# A nanobody against a bacterial FCP1 homology domain

The surface this nanobody covers, on a bacterial FCP1 homology domain-containing protein, spans two helical stretches and a short strand. One helix mixes charged and aromatic side chains, the strand offers backbone for hydrogen bonding, and the other helix leads to a phenylalanine at the end of the chain.

Target sequence: MNIFFDVDQTLLHSEATEWHLRPGVREVFECLKSMGHTLYIWTASGEMHARRLVDRYDLHDLVSGCFDKDPVTAPLLPDIVVDDDEFLVEKYTGFLVEQYRVPNPSDRELYRALDYIKSGAIQNF

Starting nanobody: QLQLVESGGGLVQAGGSMRLSCAASRNISGYLMGWHRQAPGKQRELVAKISILLANYADSVKGRFTISRDNTKNTVYLQMNSLKVEDTAVYYCAARKLNSVEVYWGQGTQVTVSS

This is the structural model for those sequences.
Amino acid sequence: MNIFFDVDQTLLHSEATEWHLRPGVREVFECLKSMGHTLYIWTASGEMHARRLVDRYDLHDLVSGCFDKDPVTAPLLPDIVVDDDEFLVEKYTGFLVEQYRVPNPSDRELYRALDYIKSGAIQNF
Amino acid sequence: QLQLVESGGGLVQAGGSMRLSCAASRNISGYLMGWHRQAPGKQRELVAKISILLANYADSVKGRFTISRDNTKNTVYLQMNSLKVEDTAVYYCAARKLNSVEVYWGQGTQVTVSS
Repeated sequence: MNIFFDVDQTLLHSEATEWHLRPGVREVFECLKSMGHTLYIWTASGEMHARRLVDRYDLHDLVSGCFDKDPVTAPLLPDIVVDDDEFLVEKYTGFLVEQYRVPNPSDRELYRALDYIKSGAIQNF
Repeated sequence: QLQLVESGGGLVQAGGSMRLSCAASRNISGYLMGWHRQAPGKQRELVAKISILLANYADSVKGRFTISRDNTKNTVYLQMNSLKVEDTAVYYCAARKLNSVEVYWGQGTQVTVSS
């Protein structure tokens, strides 16, 4: 399935020019890819912001594309959305994460998203 | 614990209309709501579902059935028009909270379409 991750407050907290990646990004992406999913990153901040995230944290081996959150320019529709935006998660189906507003090494929201996707709950309604 | 109670079922002639209601025991904001049906000898199937943003329908009912919700009344509706004999089934209301694996089910209401 095609899984789309939001950037800001989902994968990343940024404060001025400092970036703080949410715990578990690489591990969760590796697990989802090993299950046969295809991973994408999208953001309202534009495709280049998503590309800079991938470059900064060396995620090229795991992420198949970066897009602006614009349905006109997106080449494909999400099957699953992992996002802090309740409307997008309800629109496309997926997992709503708590906003990542401060660095928190104990944050487990991405692991909860992984567990939810593994459960099959999305397909079973 | 969310409880769901369906009403509005009964006997109707083919080509007729019927409206089902599903009353929830508490606020349904943030719930994905749906109608499923089970005909005799068949598996339960999704008929329609509605989130805050979108409604989706099974192909067999598109253009004939309309799902709607009124969160102020904690109620979900299924308007069924142009009913066919093959729509005869027990209709179940279902709910799932965002991020939950648990699905709540109503007891079901019988819909019988006579030719």

Residues are numbered sequentially along each chain, not by an antibody scheme. Every structure and outcome here is a computational prediction, unconfirmed by experiment.

1. Rank L98P, in CDR3, against the starting design: which is predicted to bind more strongly? Result: Neither; they look equivalent, and Leu98 stays. The leucine rests against target Glu86, Val89, Glu90 and Leu96, while proline reaches only Val89. The contacts do not explain why this loss costs so little.

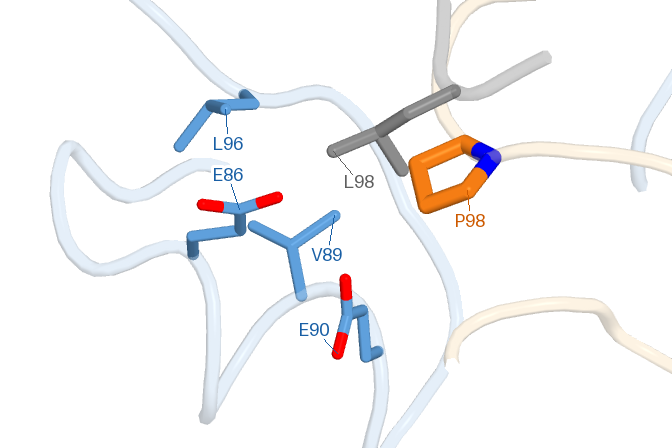
L98P beside target Glu86, Val89, Glu90 and Leu96, with the old side chain gray, the new one orange and target residues blue. Only one of the repeated predictions is pictured each time, with dashes for its possible hydrogen bonds; the text goes by what most predictions agree on, which may be fewer bonds.

2. How does R96K, in CDR3, alter recognition of the target? Result: Predicted recognition is about unchanged, so the change is dropped. Arginine hydrogen-bonds to the backbone of target Ala121, lysine bonds to Tyr116, and both lie against Phe125. One polar contact may simply substitute for another.

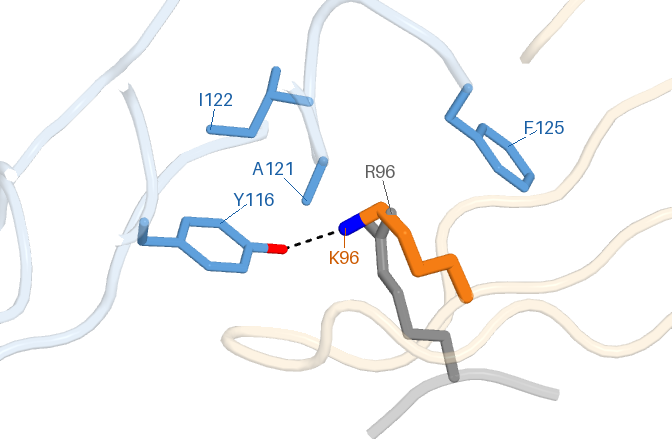
R96K with target Tyr116, Ala121, Ile122 and Phe125.

3. Would you expect S51T, in CDR2, to push affinity up or down? Result: Up, in the prediction, making this the best design so far. Serine only grazes target Glu90, whereas threonine sits against Lys91 and hydrogen-bonds to its backbone. The added methyl group plausibly helps orient the hydroxyl.

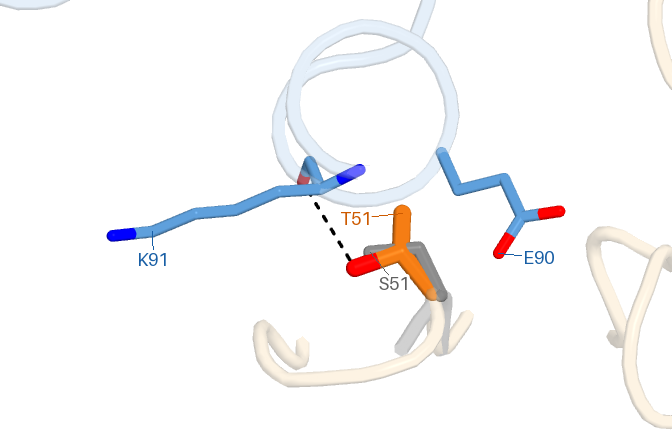
S51T with target Glu90 and Lys91, the old binder laid onto the new pose.

4. Does T51I raise, lower or preserve binding? Result: It lowers predicted binding, and Thr51 stays. Isoleucine touches target Glu90 but gives up both the packing and the backbone hydrogen bond with Lys91. Since both side chains are branched, the missing hydroxyl or the extra bulk is probably responsible.

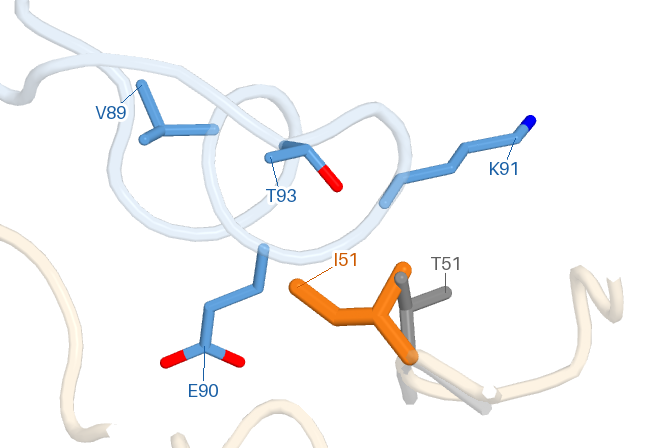
T51I among target Val89, Glu90, Lys91 and Thr93.

5. Which should bind more strongly, the CDR3 variant A95Q or the best design so far? Result: The existing design is predicted stronger and is kept. Alanine and glutamine both merely brush target Phe125, so the local contacts explain little. Elsewhere, binder Leu54 loses target Lys91, suggesting an indirect effect.

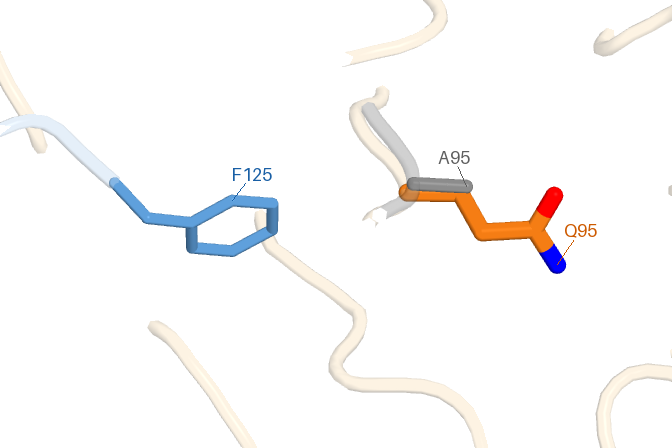
A95Q beside target Phe125.

6. What does I52D, in CDR2, do to recognition? Result: Modelled recognition worsens, so Ile52 remains. Isoleucine lies across target Phe87, Glu90 and Lys91. Aspartate abandons that packing and brings a negative charge near Glu90, which likely repels it. Binder Thr51 also shifts its packing from Lys91 to Glu90 and bonds to that glutamate's backbone.

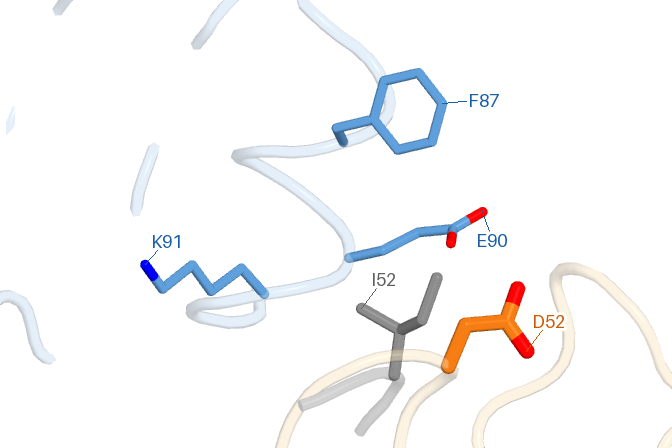
I52D with target Phe87, Glu90 and Lys91.

7. In your view, does R96L move affinity up or down? Result: Predicted affinity goes up, and the change is carried forward. Here arginine hydrogen-bonds to target Thr93, Tyr116 and the Ala121 backbone while touching Phe125. Leucine simply nestles against Ala121 and Phe125, and binder Leu98 loses target Glu90. Burying a charge means stripping away water, so a nonpolar fit may be worth more than those bonds.

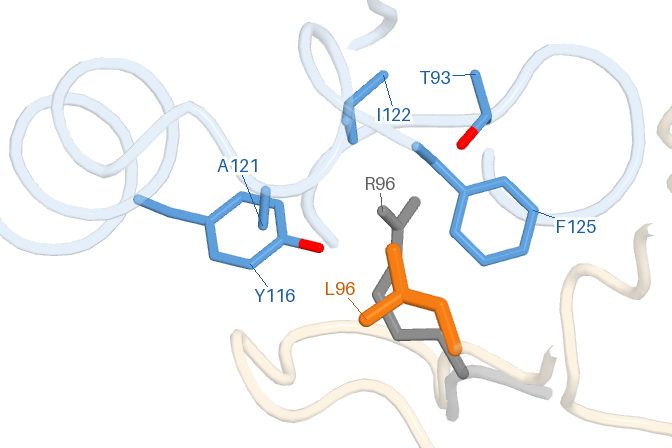
R96L among target Thr93, Tyr116, Ala121, Ile122 and Phe125.

8. Is binding raised, lowered or preserved by L54I/V101P? Result: It is preserved in the prediction, and the pair is set aside. In CDR2, isoleucine meets target Tyr92 just as leucine does. In CDR3, valine's packing against target Tyr116 and Ala121 gives way to proline's faint contact with those residues and Ser119.

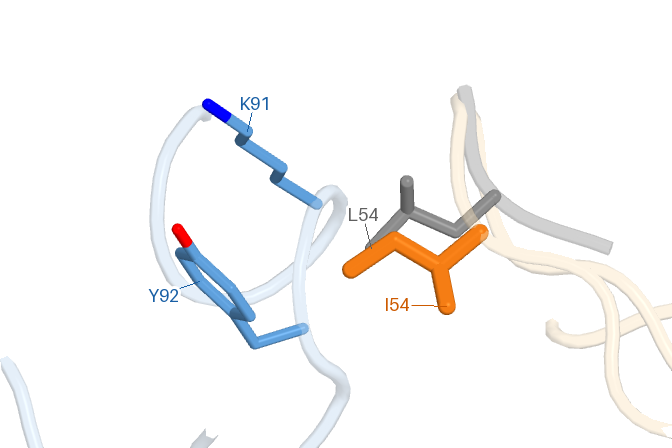
L54I beside target Lys91 and Tyr92.

9. How does V101P alone rank against the best design so far? Result: Their predicted binding looks equivalent, so this step is not adopted. Proline keeps valine's contact with target Tyr116 but not Ala121, and binder Leu46 loses target Phe125. Those lost contacts seem to carry little weight.

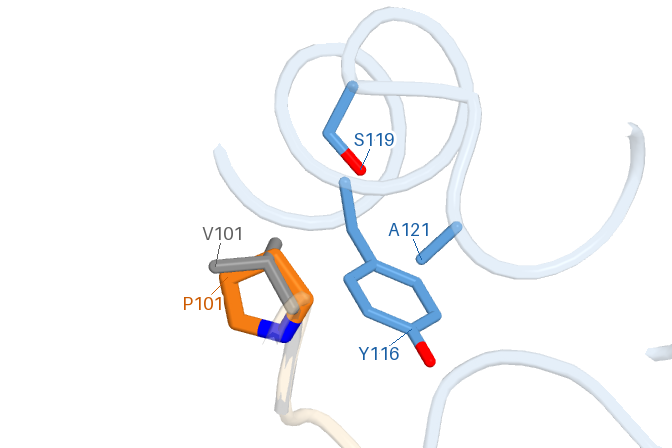
V101P with target Tyr116, Ser119 and Ala121.

10. How does I28V/V101P alter recognition? Result: Predicted recognition improves, and both changes are kept. Position 28, in CDR1, has no consistent target contact before or after. Proline only skims target Tyr116, Ser119 and Ala121, a looser fit than valine's, yet binder Ile52 gains target Phe87 and binder Leu98 regains Glu90. Since V101P alone is neutral, I28V seems to help, at least alongside proline, perhaps by reseating the loops.

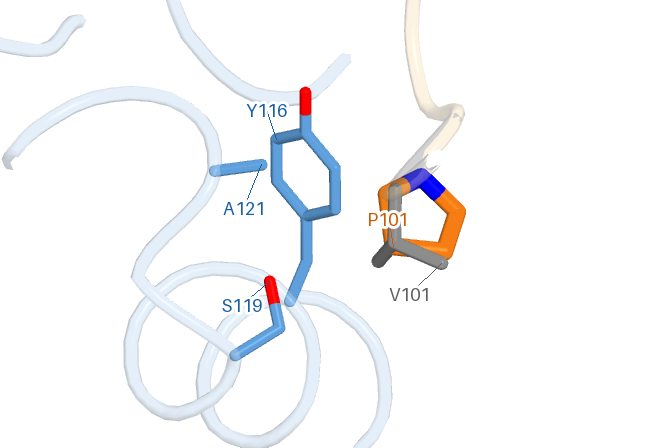
V101P near target Tyr116, Ser119 and Ala121.

11. Which way would you say G30A/L96I pushes affinity? Result: Down, as computed, and both are discarded. In CDR1, alanine firms up glycine's faint contact with target Glu90. Isoleucine at 96 keeps target Ala121 and Phe125 but loses Ile122, while binder Ile52 and Leu98 lose target Lys91 and Glu90 respectively. Either the added methyl or the altered branching could disturb the fit.

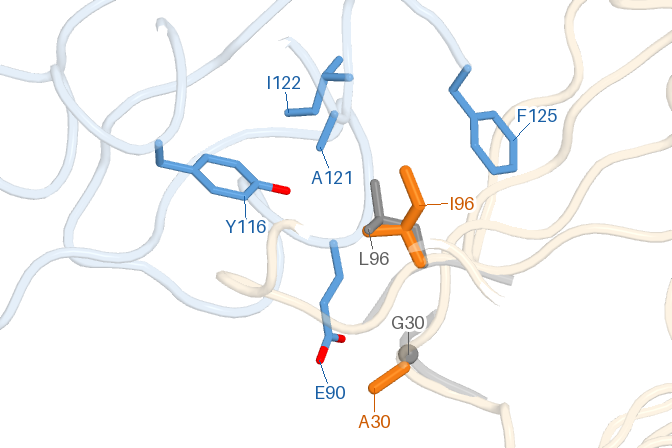
G30A/L96I with target Glu90, Tyr116, Ala121, Ile122 and Phe125.

12. Does T51K raise, lower or preserve binding? Result: It lowers predicted binding sharply, and Thr51 is retained. Lysine stretches along target Lys91, Tyr92 and Thr93, hydrogen-bonding to Thr93 and the Tyr92 backbone. However, threonine's bond to the Lys91 backbone disappears, as does binder Leu54's contact with Lys91. A long, positive side chain probably fits poorly beside that lysine, despite its new contacts.

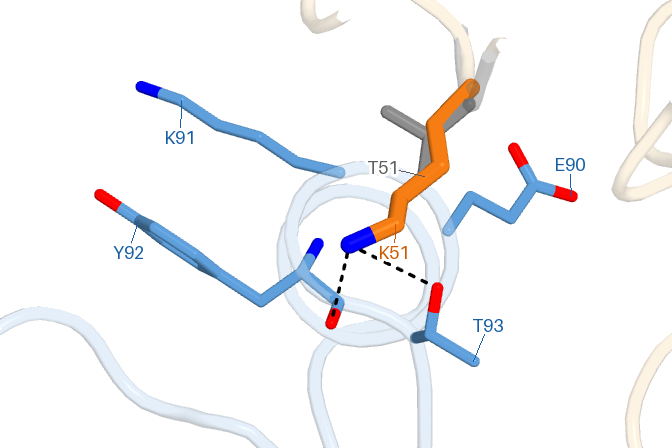
T51K among target Glu90, Lys91, Tyr92 and Thr93.

13. Set I52K/P101I against the best design so far: which should bind more strongly? Result: Neither is predicted to lead, so nothing is carried forward. Lysine trades isoleucine's contacts with target Phe87 and Lys91 for a salt bridge and a backbone-to-backbone bond with Glu90. Ile101 sits more closely than proline against target Tyr116 and Ala121. Binder Leu53 gains target Phe87 while binder Leu96 loses Ile122, so gains and losses may cancel.

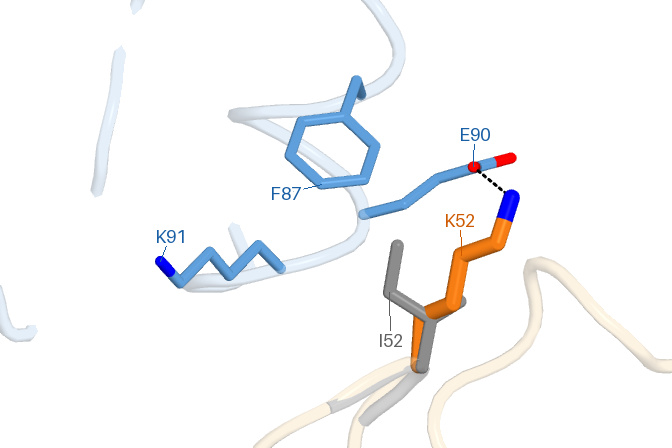
I52K with target Phe87, Glu90 and Lys91.

14. What happens to recognition with L54R/L98I? Result: It worsens in the prediction, and both leucines stay. Arginine surrenders leucine's packing against target Lys91 and Tyr92, only grazing Leu77 and Tyr92. Ile98 keeps target Val89 and Leu96 but loses Glu86 and Glu90, and binder Thr51 no longer rests against Lys91. This step cannot apportion the blame.

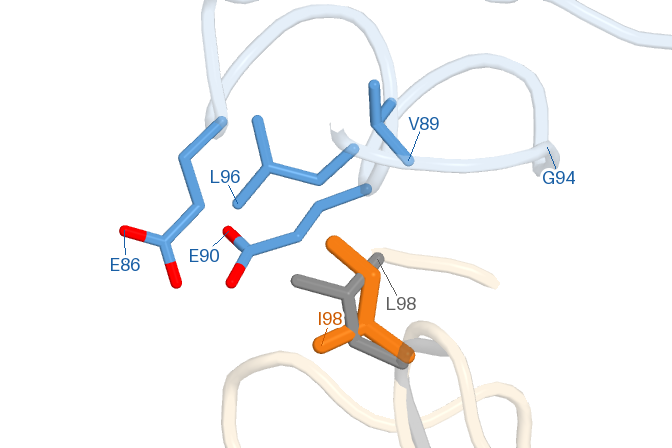
L98I among target Glu86, Val89, Glu90, Gly94 and Leu96.

15. Do you expect S100V/P101A, in CDR3, to send affinity up or down? Result: Predicted affinity goes far down, and the pair is dropped. The backbone of binder Ser100 hydrogen-bonds to target Tyr116, which valine scarcely reaches. Ala101 is as loosely engaged as proline. Binder Val103 gains target Ala121, but binder Ile52, Leu53 and Leu96 lose Phe87, Lys91 and Ala121 respectively. Such scattered losses suggest a reshaped loop that shifts the whole binder.

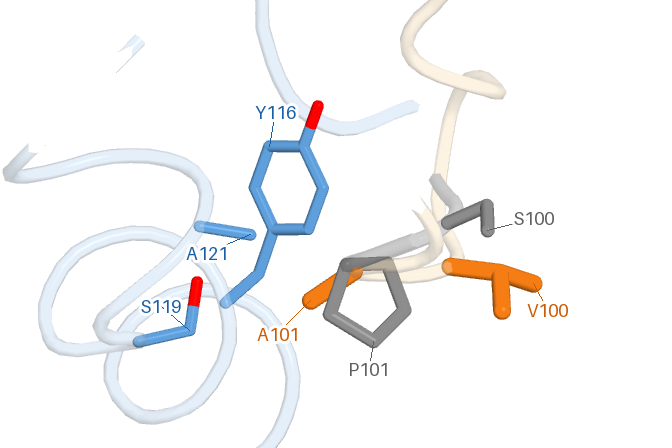
S100V/P101A with target Tyr116, Ser119 and Ala121.

16. Will L54D raise, lower or preserve binding? Result: It lowers computed binding, so Leu54 remains. Leucine leans on target Lys91 and Tyr92, whereas aspartate hardly meets Lys91 and forms no salt bridge. Binder Leu53 gains target Phe87 while binder Ile52 loses Lys91. An opposite charge nearby apparently cannot replace nonpolar packing.

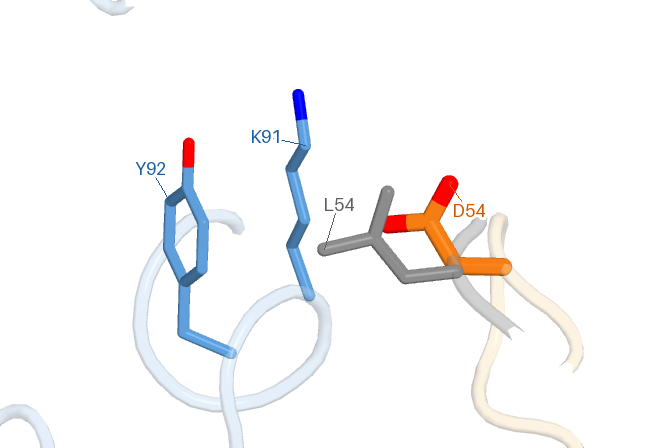
L54D beside target Lys91 and Tyr92.

17. Which should bind more strongly, L54I or the best design so far? Result: They look equivalent in the prediction, and leucine is kept. Both side chains contact target Lys91 and Tyr92, suggesting that hydrophobic bulk matters more here than exact branching.

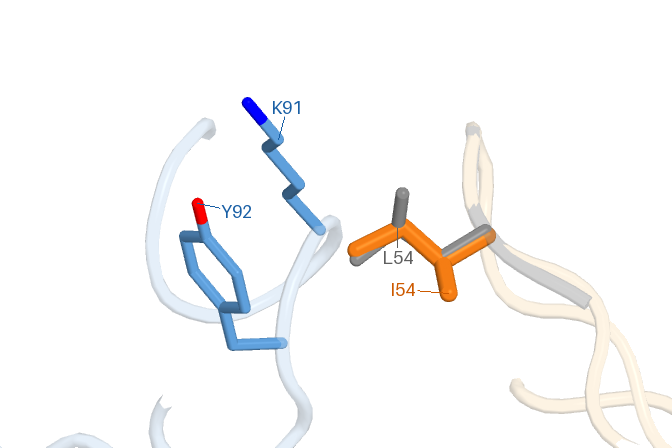
L54I with target Lys91 and Tyr92.

18. How does L96W/N99M, in CDR3, alter recognition? Result: Predicted recognition worsens greatly, and neither change is kept. Beforehand, binder Leu96 fits against target Ala121, Ile122 and Phe125, while binder Asn99 lies along target Phe95 and Leu96, bonding to the latter's backbone. The variant cannot be placed reliably, so its contacts are unknown. Tryptophan may be too large, and methionine lacks asparagine's hydrogen-bonding amide, but neither is tested alone.

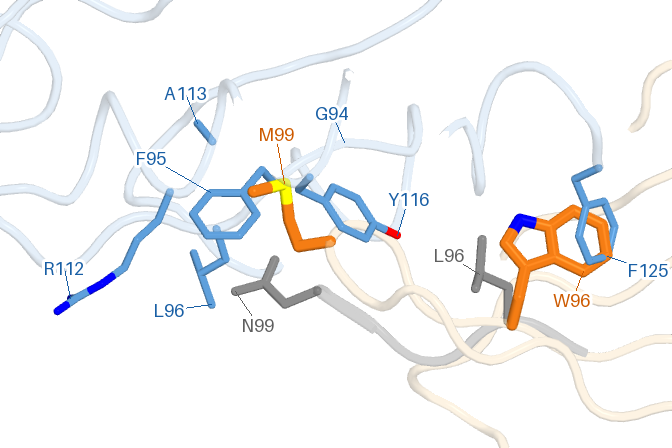
L96W/N99M laid onto the earlier design's pose, with target residues including Phe95, Leu96, Tyr116 and Phe125.

The best design overall comes from step 10 and carries I28V/S51T/R96L/V101P. It is predicted to bind far better than the starting nanobody, with a confidently modelled interface.

Final sequence: QLQLVESGGGLVQAGGSMRLSCAASRNVSGYLMGWHRQAPGKQRELVAKITILLANYADSVKGRFTISRDNTKNTVYLQMNSLKVEDTAVYYCAALKLNSPEVYWGQGTQVTVSS

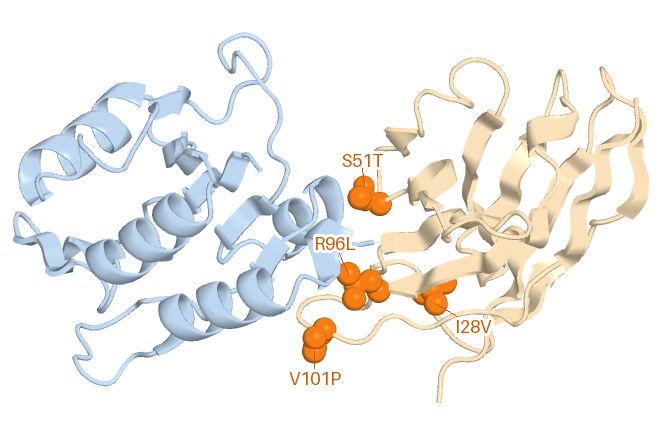
The final complex, with the target pale blue, the binder pale orange and the side chains that differ from the start as orange spheres.

What, then, does this target want? At the helix bearing target Phe87, Glu90, Lys91 and Tyr92, the predictions favor a largely hydrophobic CDR2 with one compact hydrogen-bonding residue. Threonine at binder position 51 reaches the Lys91 backbone and outperforms serine, isoleucine and lysine. Binder Ile52 and Leu53 supply packing, and either leucine or isoleucine serves at 54. Aspartate is best avoided at 52 and 54, although lysine at 52 is tolerated alongside P101I.

Near the target's chain end, the predictions favor leucine over a charged residue at binder position 96, where it joins binder Leu32, His36, Lys49, Ala94 and Val103 around target Phe125. Binder Leu98 spans helix and strand, while Asn99 and the Ser100 backbone supply hydrogen bonds to the target's strand and Tyr116. Positions 98 and 101 tolerate proline, and valine at 28 appears to help indirectly alongside Pro101. Paired changes that replace binder Leu96, Asn99 or Ser100 all fare worse, so the predictions favor keeping that combination of a medium-sized nonpolar side chain and well-placed hydrogen bonds.